# Mutating a minibinder against an Ensifer phosphohydrolase

The target was a metal-dependent phosphohydrolase from Ensifer.

Target sequence: MEECAAARDVAAHAHSGQLDKAGDPYFHHCQRVADAVVGEKAKAVAFLHDVLEKSPGWTRDRLIETGFSPEVVCAVEMLTIQSGETKDALTLRAAKNPLSLVVKRADLQDNLEQLERLGRNGAEYRHRLQLLAQVSETKSMAPQSRNGDADSDDLD

Starting binder sequence: SEQEKKLQEFLNSPEYQEIVKEIKELYKIAKGNNEVKRFIMLFGIKRLTELVEKGKITKEQQEKIEEELFKKAKEIKEEIKNQ

This is the structural model for those sequences.
Amino acid sequence: MEECAAARDVAAHAHSGQLDKAGDPYFHHCQRVADAVVGEKAKAVAFLHDVLEKSPGWTRDRLIETGFSPEVVCAVEMLTIQSGETKDALTLRAAKNPLSLVVKRADLQDNLEQLERLGRNGAEYRHRLQLLAQVSETKSMAPQSRNGDADSDDLD
Amino acid sequence: SEQEKKLQEFLNSPEYQEIVKEIKELYKIAKGNNEVKRFIMLFGIKRLTELVEKGKITKEQQEKIEEELFKKAKEIKEEIKNQ
């Protein structure tokens, strides 16, 4: 079984019966985020990105015991809010890992798009997308995007 | 409590013991091969989900049973490692 397929199955199970604010299955958000990123590991992280936060039975150790790679588990942890952490702080922390960065951007973008489709205010999501842009030099946010001038960004 | 009694009754049931036996056999086959043993626990989760769909256990019961199943899997892996 491929890692992203296993991640999809875990997310579908872990989020079963959970709804988003519009009343849709929460798993559909996970699927859209996974569809918005490229690569096996990025898709696995996208499926799992809220499992540790929203499914108390699922822990870091359980993800490891299920068979997920250290790279995927680490990125999921980088996306999981810590006690006392603001959403801005989480966003900045997620930017420190290439997989969590691209997944966090896709997560924020999906939330913004769903709010806009419903005619709701997306300012908080736009703000956090701007935080990511400021700390990551924008083009380096996509895991499949290769910016050949990454060393030239060193001027910050 | 009645919920704990129902949990223990299921953990002693033929259905649960069959799941544990199947997982143990899969880990034995996979001994020393990390690629083969990946995601064995998803098989167990799927078997429990089928029981929920059949009305044999509830989703809430499945969550508690999964906790016990992962504990059992740690024991199984340790037993196999020491053989």
């Amino acid at each position: 079984m491929e890692e992203c397929a296993a991640a999809r199955d875990v997310a579908a199970h872990a989020h079963s019966g959970q709804l988003d604010k519009a009343g849709d299955p929460y798993f559909h958000h996970c699927q859209r985020v996974a569809d918005a990123v490229v690569g096996e590991k990025a898709k696995a992280v996208a499926f799992l990105h809220d499992v540790l936060e929203k499914s108390p039975g699922w822990t870091r150790d359980r993800l490891i015991e299920t068979g997920f790679s250290p790279e995927v588990v680490c990125a999921v942890e980088m996306l999981t809010i810590q006690s006392g952490e603001t959403k801005d702080a989480l966003t900045l922390r997620a930017a420190k890992n290439p997989l969590s960065l691209v997944v966090k951007r896709a997560d924020l973008q999906d939330n913004l798009e769903q709010l806009e489709r419903l005619g709701r205010n997306g300012a908080e999501y736009r703000h956090r997308l701007q935080l990511l842009a400021q700390v990551s030099e924008t083009k380096s946010m996509a895991p499949q995007s290769r910016n050949g001038d990454a060393d030239s960004d060193d001027l910050d | 409590s009645e919920q704990e009694k129902k949990l223990q009754e299921f953990l002693n049931s033929p259905e649960y013991q069959e799941i544990v036996k199947e997982i143990k056999e899969l880990y034995k086959i996979a001994k020393g091969n990390n690629e083969v043993k990946r995601f064995i626990m998803l098989f167990g989760i799927k078997r429990l989900t089928e029981l929920v769909e059949k009305g044999k256990i509830t989703k809430e019961q499945q969550e508690k049973i999964e906790e016990e199943l992962f504990k059992k899997a740690k024991e199984i892996k340790e037993e196999i490692k020491n053989q």

All structures and binding outcomes here were predicted from modeled complexes rather than measured.

## 1. N34R

Binder N34, in helix 3, had no steady contact with the target. The prediction for N34R was that binding stayed about flat, so the starting design was kept.

The longer arginine reached target loop residues G67 and S69, but the pose shifted and binder R38 lost its salt bridge to target E3. Gains and losses may have canceled.

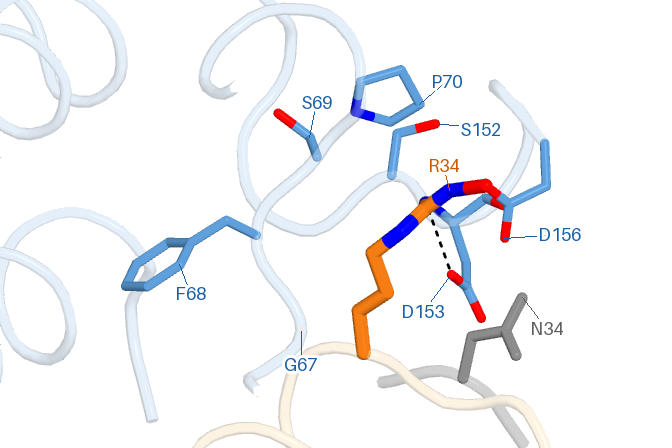
N34R near target G67, S69 and P70, with the old binder overlaid on the new pose, the old side chain gray, the new one orange and target residues blue. Here and below, any dashes link polar atoms that lie close in one sampled model; the description keeps to bonds found in a majority of the models.

## 2. R38I

Binder R38, in helix 3, paired with target E3 and hydrogen-bonded to the backbone of target G67. With R38I included, the binder was predicted to fall far short of the best design so far, and the mutation was dropped.

Isoleucine touched target A6, G67 and F68, but its hydrocarbon side chain could make neither polar interaction. Nonpolar contact apparently could not replace arginine's reach and hydrogen bonding.

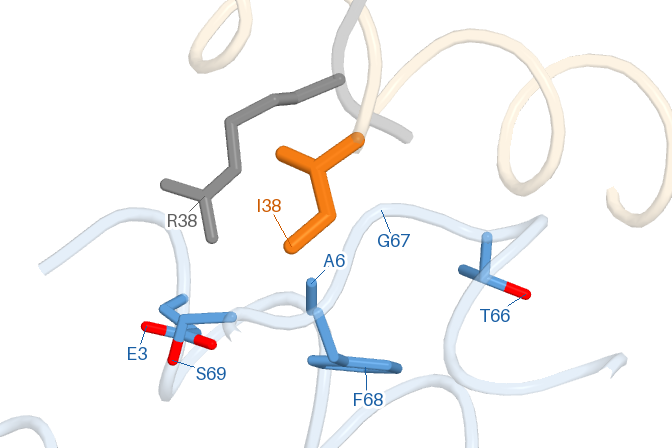
R38I with target E3, A6, G67 and F68.

## 3. F39N/K74Y

Binder F39, in helix 3, lay against target M1, E3, A6 and T66 through F68, while K74, in helix 4, formed a salt bridge with target E65. For the F39N/K74Y design, predicted affinity declined, and neither mutation was kept.

N39 contacted only target M1, and Y74 had no steady partner. Losing the aromatic surface, the charge pair or both could have been responsible.

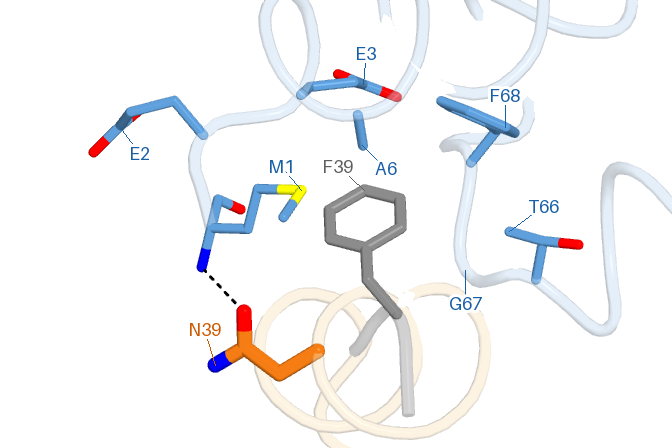
F39N with target M1, E3, A6 and T66 through F68.

## 4. F70Y

Binder F70, in helix 4, rested against target R62 and E65. The F70Y mutation weakened predicted binding relative to the best design so far and was set aside.

Tyrosine kept those neighbors and added target D61, but the pose moved, separating binder R38 from target E3 and bringing binder E35 near the like-charged target E2. Accommodating the hydroxyl may have been costly, though the contacts did not establish a cause.

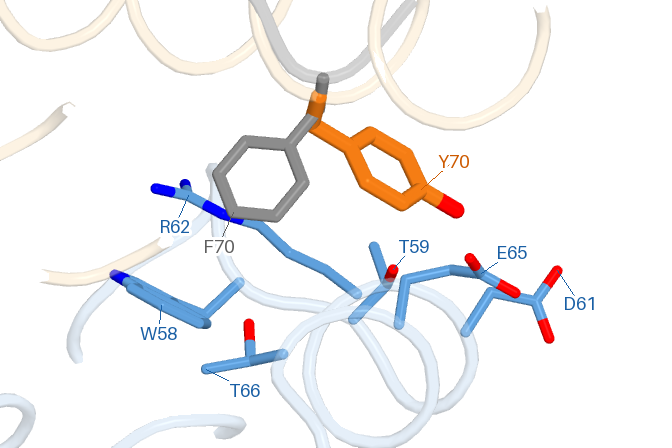
F70Y with target D61, R62 and E65.

## 5. L42Y

Binder L42, in helix 3, sat against target A6, V10 and T66. Against the best design so far, L42Y was predicted to be far weaker, so leucine stayed.

Tyrosine reached target M1 and hydrogen-bonded to D9, but both it and binder F39 lost touch with target T66. The ring was probably too bulky for this patch of small side chains, despite the new hydrogen bond.

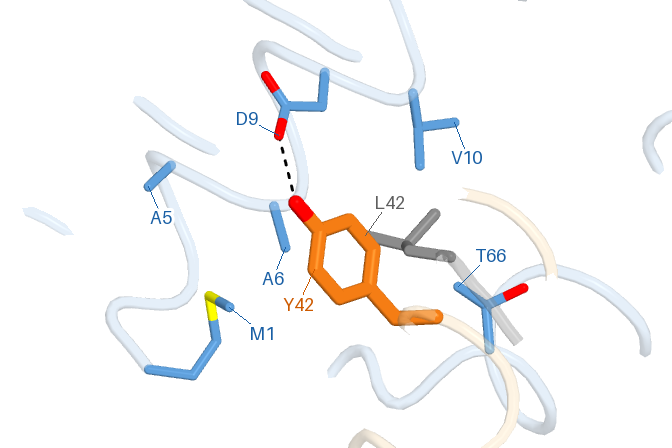
L42Y with target M1, A6, D9, V10 and T66.

## 6. L42R/K74N

This design replaced binder L42, from the patch around target V10, and K74, the partner of target E65. L42R/K74N was computed to bind far more loosely than the best design so far and was discarded.

The complex could not be modeled reliably, leaving the new contacts unknown. Putting a charge on a nonpolar patch and removing a salt bridge were both plausible costs.

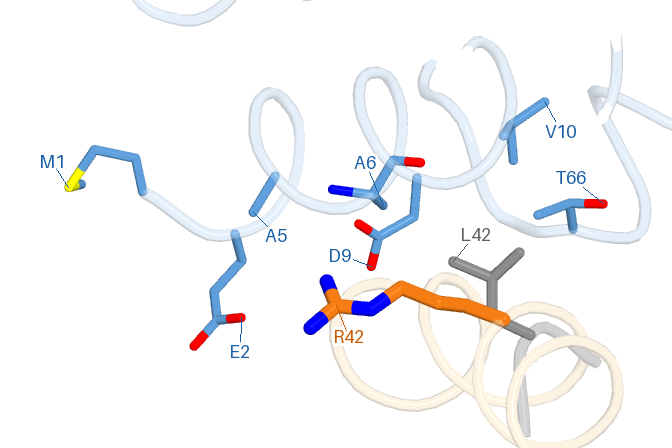
L42R with target A6, D9, V10 and T66.

## 7. L42K

Here binder L42, the neighbor of target A6, V10 and T66, was changed alone. The prediction for L42K was that binding went sharply down, and leucine was retained.

Lysine touched target M1 and formed a salt bridge with D9, but left the leucine's former partners as the pose shifted. An exposed charge pair competes with water, and probably repaid little of the lost hydrophobic contact.

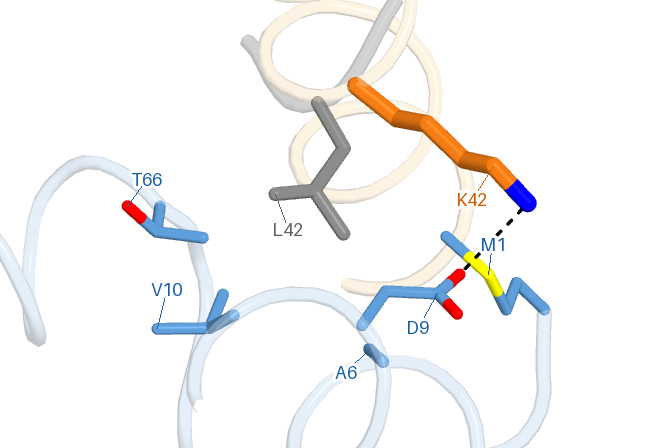
L42K with target M1, A6, D9 and V10.

## 8. K77R

Binder K77, in helix 4, only grazed target E65. With K77R included, the binder was predicted to outbind the best design so far, and the mutation was carried forward.

Arginine formed a salt bridge with target E65, plausibly because its broad guanidinium group reached the carboxylate more easily. Helix 3 also changed partners: binder N34 met target G67 and binder E35 met target M1, while R38 lost its bridge to target E3 and F39 left target M1 and E3. Similar changes had accompanied F70Y, making the new salt bridge the likelier source of the gain.

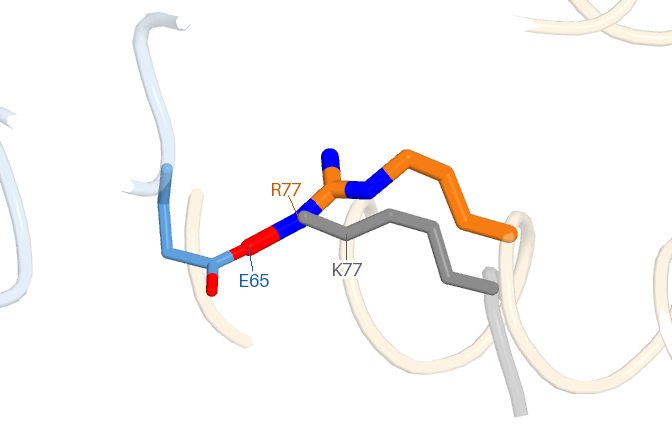
K77R with target E65.

## 9. K24E/N34R

Binder K24, in helix 2, had no steady target contact, and N34 now touched target G67. For the K24E/N34R design, predicted affinity held about steady, so K77R alone remained the best design so far.

E24 stayed out of the interface, and R34 simply kept the contact with target G67. Neither appeared to offer the target anything new.

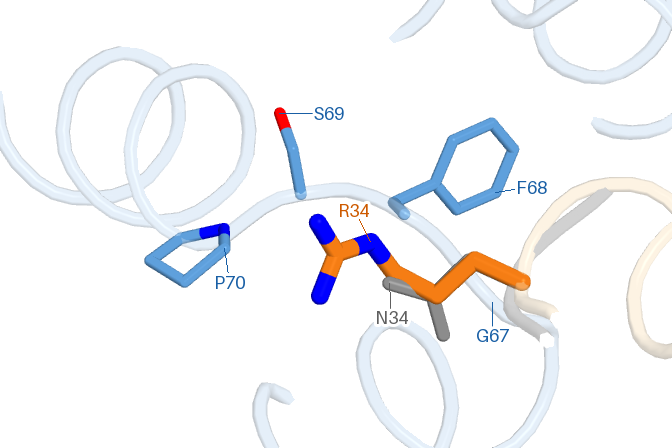
N34R with target G67 through P70.

## 10. L42M

In the K77R background, binder L42 contacted target M1, D9 and V10. The L42M mutation weakened modeled binding relative to the best design so far and was dropped.

Methionine touched the same residues, so the contacts did not explain the decline. Branched leucine may have fitted more snugly, or lost less freedom on binding than flexible methionine.

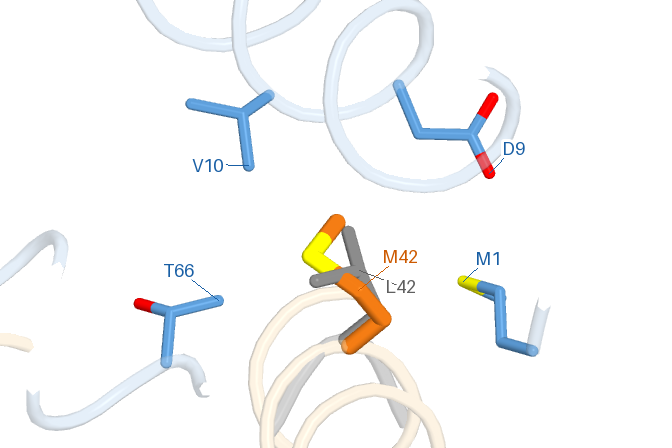
L42M with target M1, D9, V10 and T66.

## 11. E35N/K74V

Binder E35, in helix 3, lay against target M1, shared a backbone hydrogen bond with it and sat near target E2. Binder K74 now only brushed target E65. Against the best design so far, E35N/K74V was predicted to be weaker and was not kept.

N35 scarcely reached target M1, V74 remained marginal, and binder N34 and K37 lost their contacts with target G67 and E65, respectively. Any relief of repulsion from target E2 seemed outweighed, though the loss could not be assigned to either mutation.

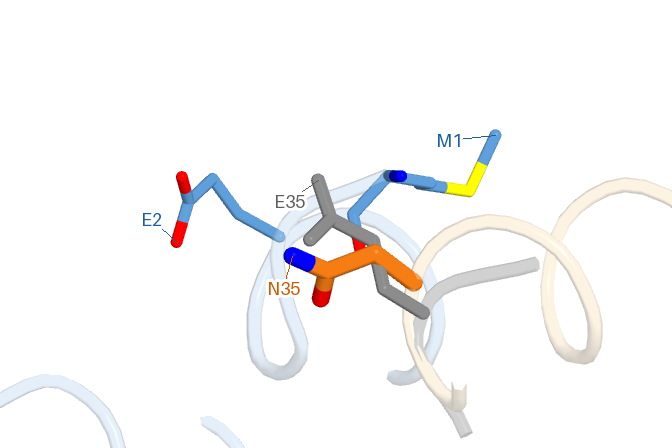
E35N with target M1 and E2.

## 12. I45L/T49S

In binder helix 3, I45 leaned on target H13 and W58, while T49 just skimmed H13. I45L/T49S was computed to bind about on par with the best design so far and was not adopted.

Leucine preserved both ring contacts. Serine hydrogen-bonded to target H13, but binder E66 no longer nestled against that histidine, suggesting an even trade.

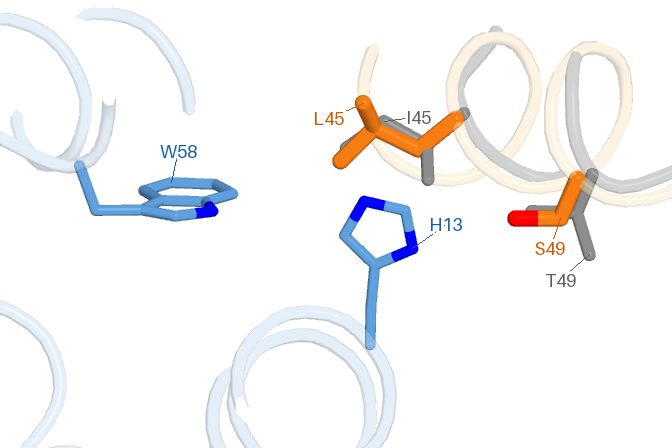
I45L/T49S with target H13 and W58.

## 13. T49N/E66Y

Binder T49 lay at the edge of target H13, while E66, in helix 4, hydrogen-bonded to H13 and formed a salt bridge with target R62. The prediction for T49N/E66Y was that binding fell steeply, and both mutations were dropped.

N49 remained peripheral, and Y66 made only glancing contact with target R62. Losing the glutamate's polar interactions was a plausible cause, although neither mutation was tested alone.

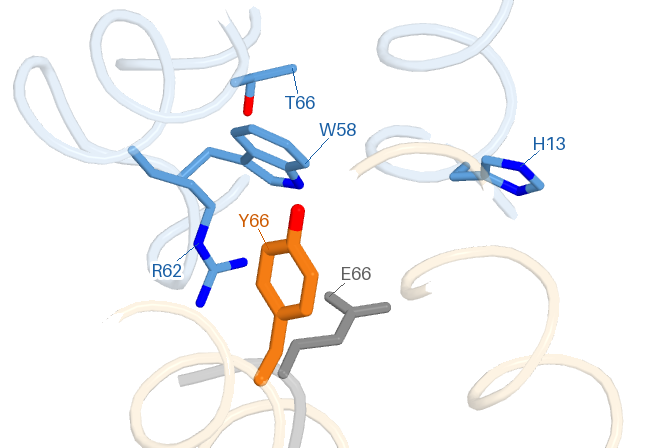
E66Y with target H13, W58, R62 and T66.

## 14. R38I

With K77R present, binder R38 hydrogen-bonded to the backbone of target M1, T66 and G67 and lay across E3, A6 and F68. With R38I added, the binder was predicted to badly underperform the best design so far, so arginine stayed.

Isoleucine touched target A6 and T66 through F68, but the hydrogen bonds vanished, and binder N34 and E35 lost contacts too. Since the bridge to target E3 was already absent, arginine's value here probably lay in gripping the target backbone.

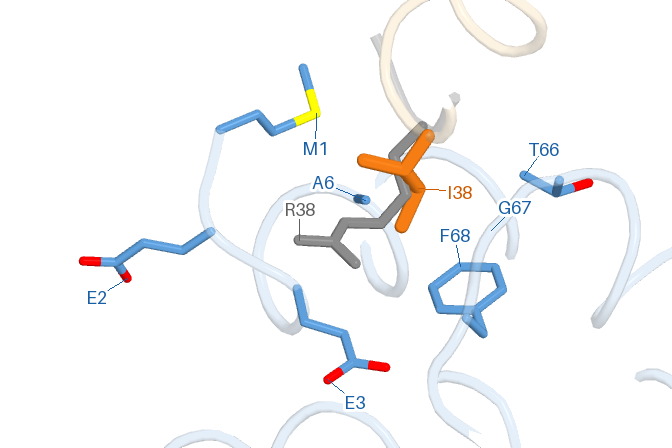
R38I with target M1, E3, A6 and T66 through F68.

## 15. N34Q/K74S

Binder N34 touched target G67, and K74 was only just within reach of target E65. For the N34Q/K74S design, predicted affinity declined, and the pair was set aside.

Neither new residue held a steady contact. Binder R38 regained its bridge to target E3, but it and E35 lost their hydrogen bonds to target M1. A looser hold on the target's N-terminus may have mattered, whichever mutation caused it.

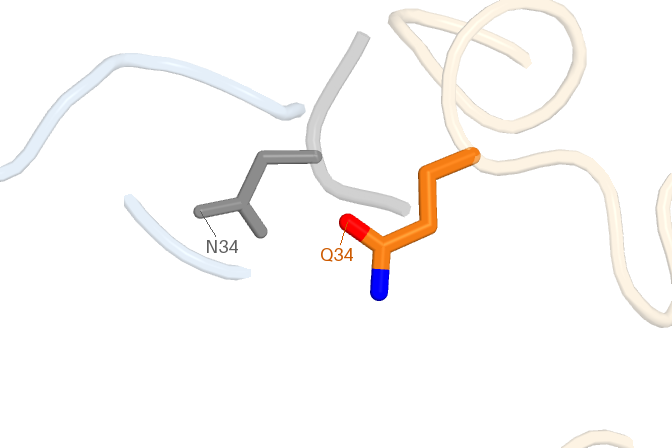
N34Q, with the old binder overlaid on the new pose and no target residue close enough to draw.

## 16. N34R/V36G

Binder N34 rested on target G67, while V36, also in helix 3, had no steady target contact. The N34R/V36G mutations improved predicted binding relative to the best design so far, and both were kept.

R34 extended across target G67, S69 and P70, and binder E35 gained a further hydrogen bond to the backbone of target M1. G36 stayed out of the interface. Because N34R had made little difference in designs 1 and 9, glycine may have let this stretch of helix settle differently, but V36G was never tested alone.

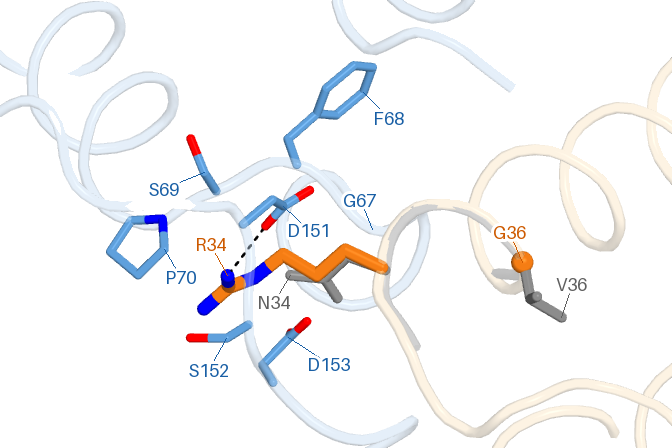
N34R/V36G with target G67 through P70.

## The final design and what the predictions favored

The best design overall was N34R/V36G/K77R, predicted to bind far better than the starting binder, with a confidently modeled interface.

Final binder sequence: SEQEKKLQEFLNSPEYQEIVKEIKELYKIAKGNREGKRFIMLFGIKRLTELVEKGKITKEQQEKIEEELFKKAKEIREEIKNQ

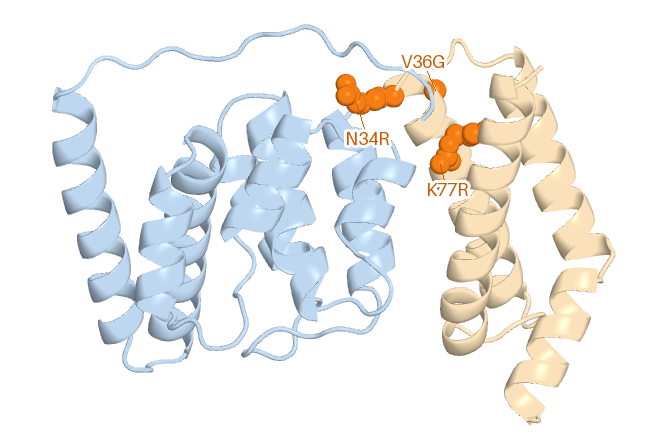
The final complex, with the target pale blue, the binder pale orange and the N34R/V36G/K77R changes as orange spheres.

In binder helix 3, the predictions favored arginine at position 38, hydrogen-bonding to the backbone of target M1 and G67, and leucine at 42, covering the patch around target A6 and V10. At 45, either isoleucine or leucine appeared to suit target H13 and W58. Binder E35 held the target's N-terminus, K37 and M41 lay against target T66, and R34 was favored in combination with G36. Binder F39, prominent at first, was no longer among the main contacts.

In helix 4, the predictions favored keeping glutamate at 66, between target H13 and R62, and phenylalanine at 70, against target R62, E65 and T66. Arginine was preferred at 77, although its salt bridge was not among the final model's main contacts. Every design that replaced binder K74 fared worse, but each also carried another mutation.

The predictions argued against swapping binder R38 for a short hydrophobic residue, adding a hydroxyl to F70, or placing a charged, aromatic or more flexible side chain at 42, even when that offered a new polar bond to target D9.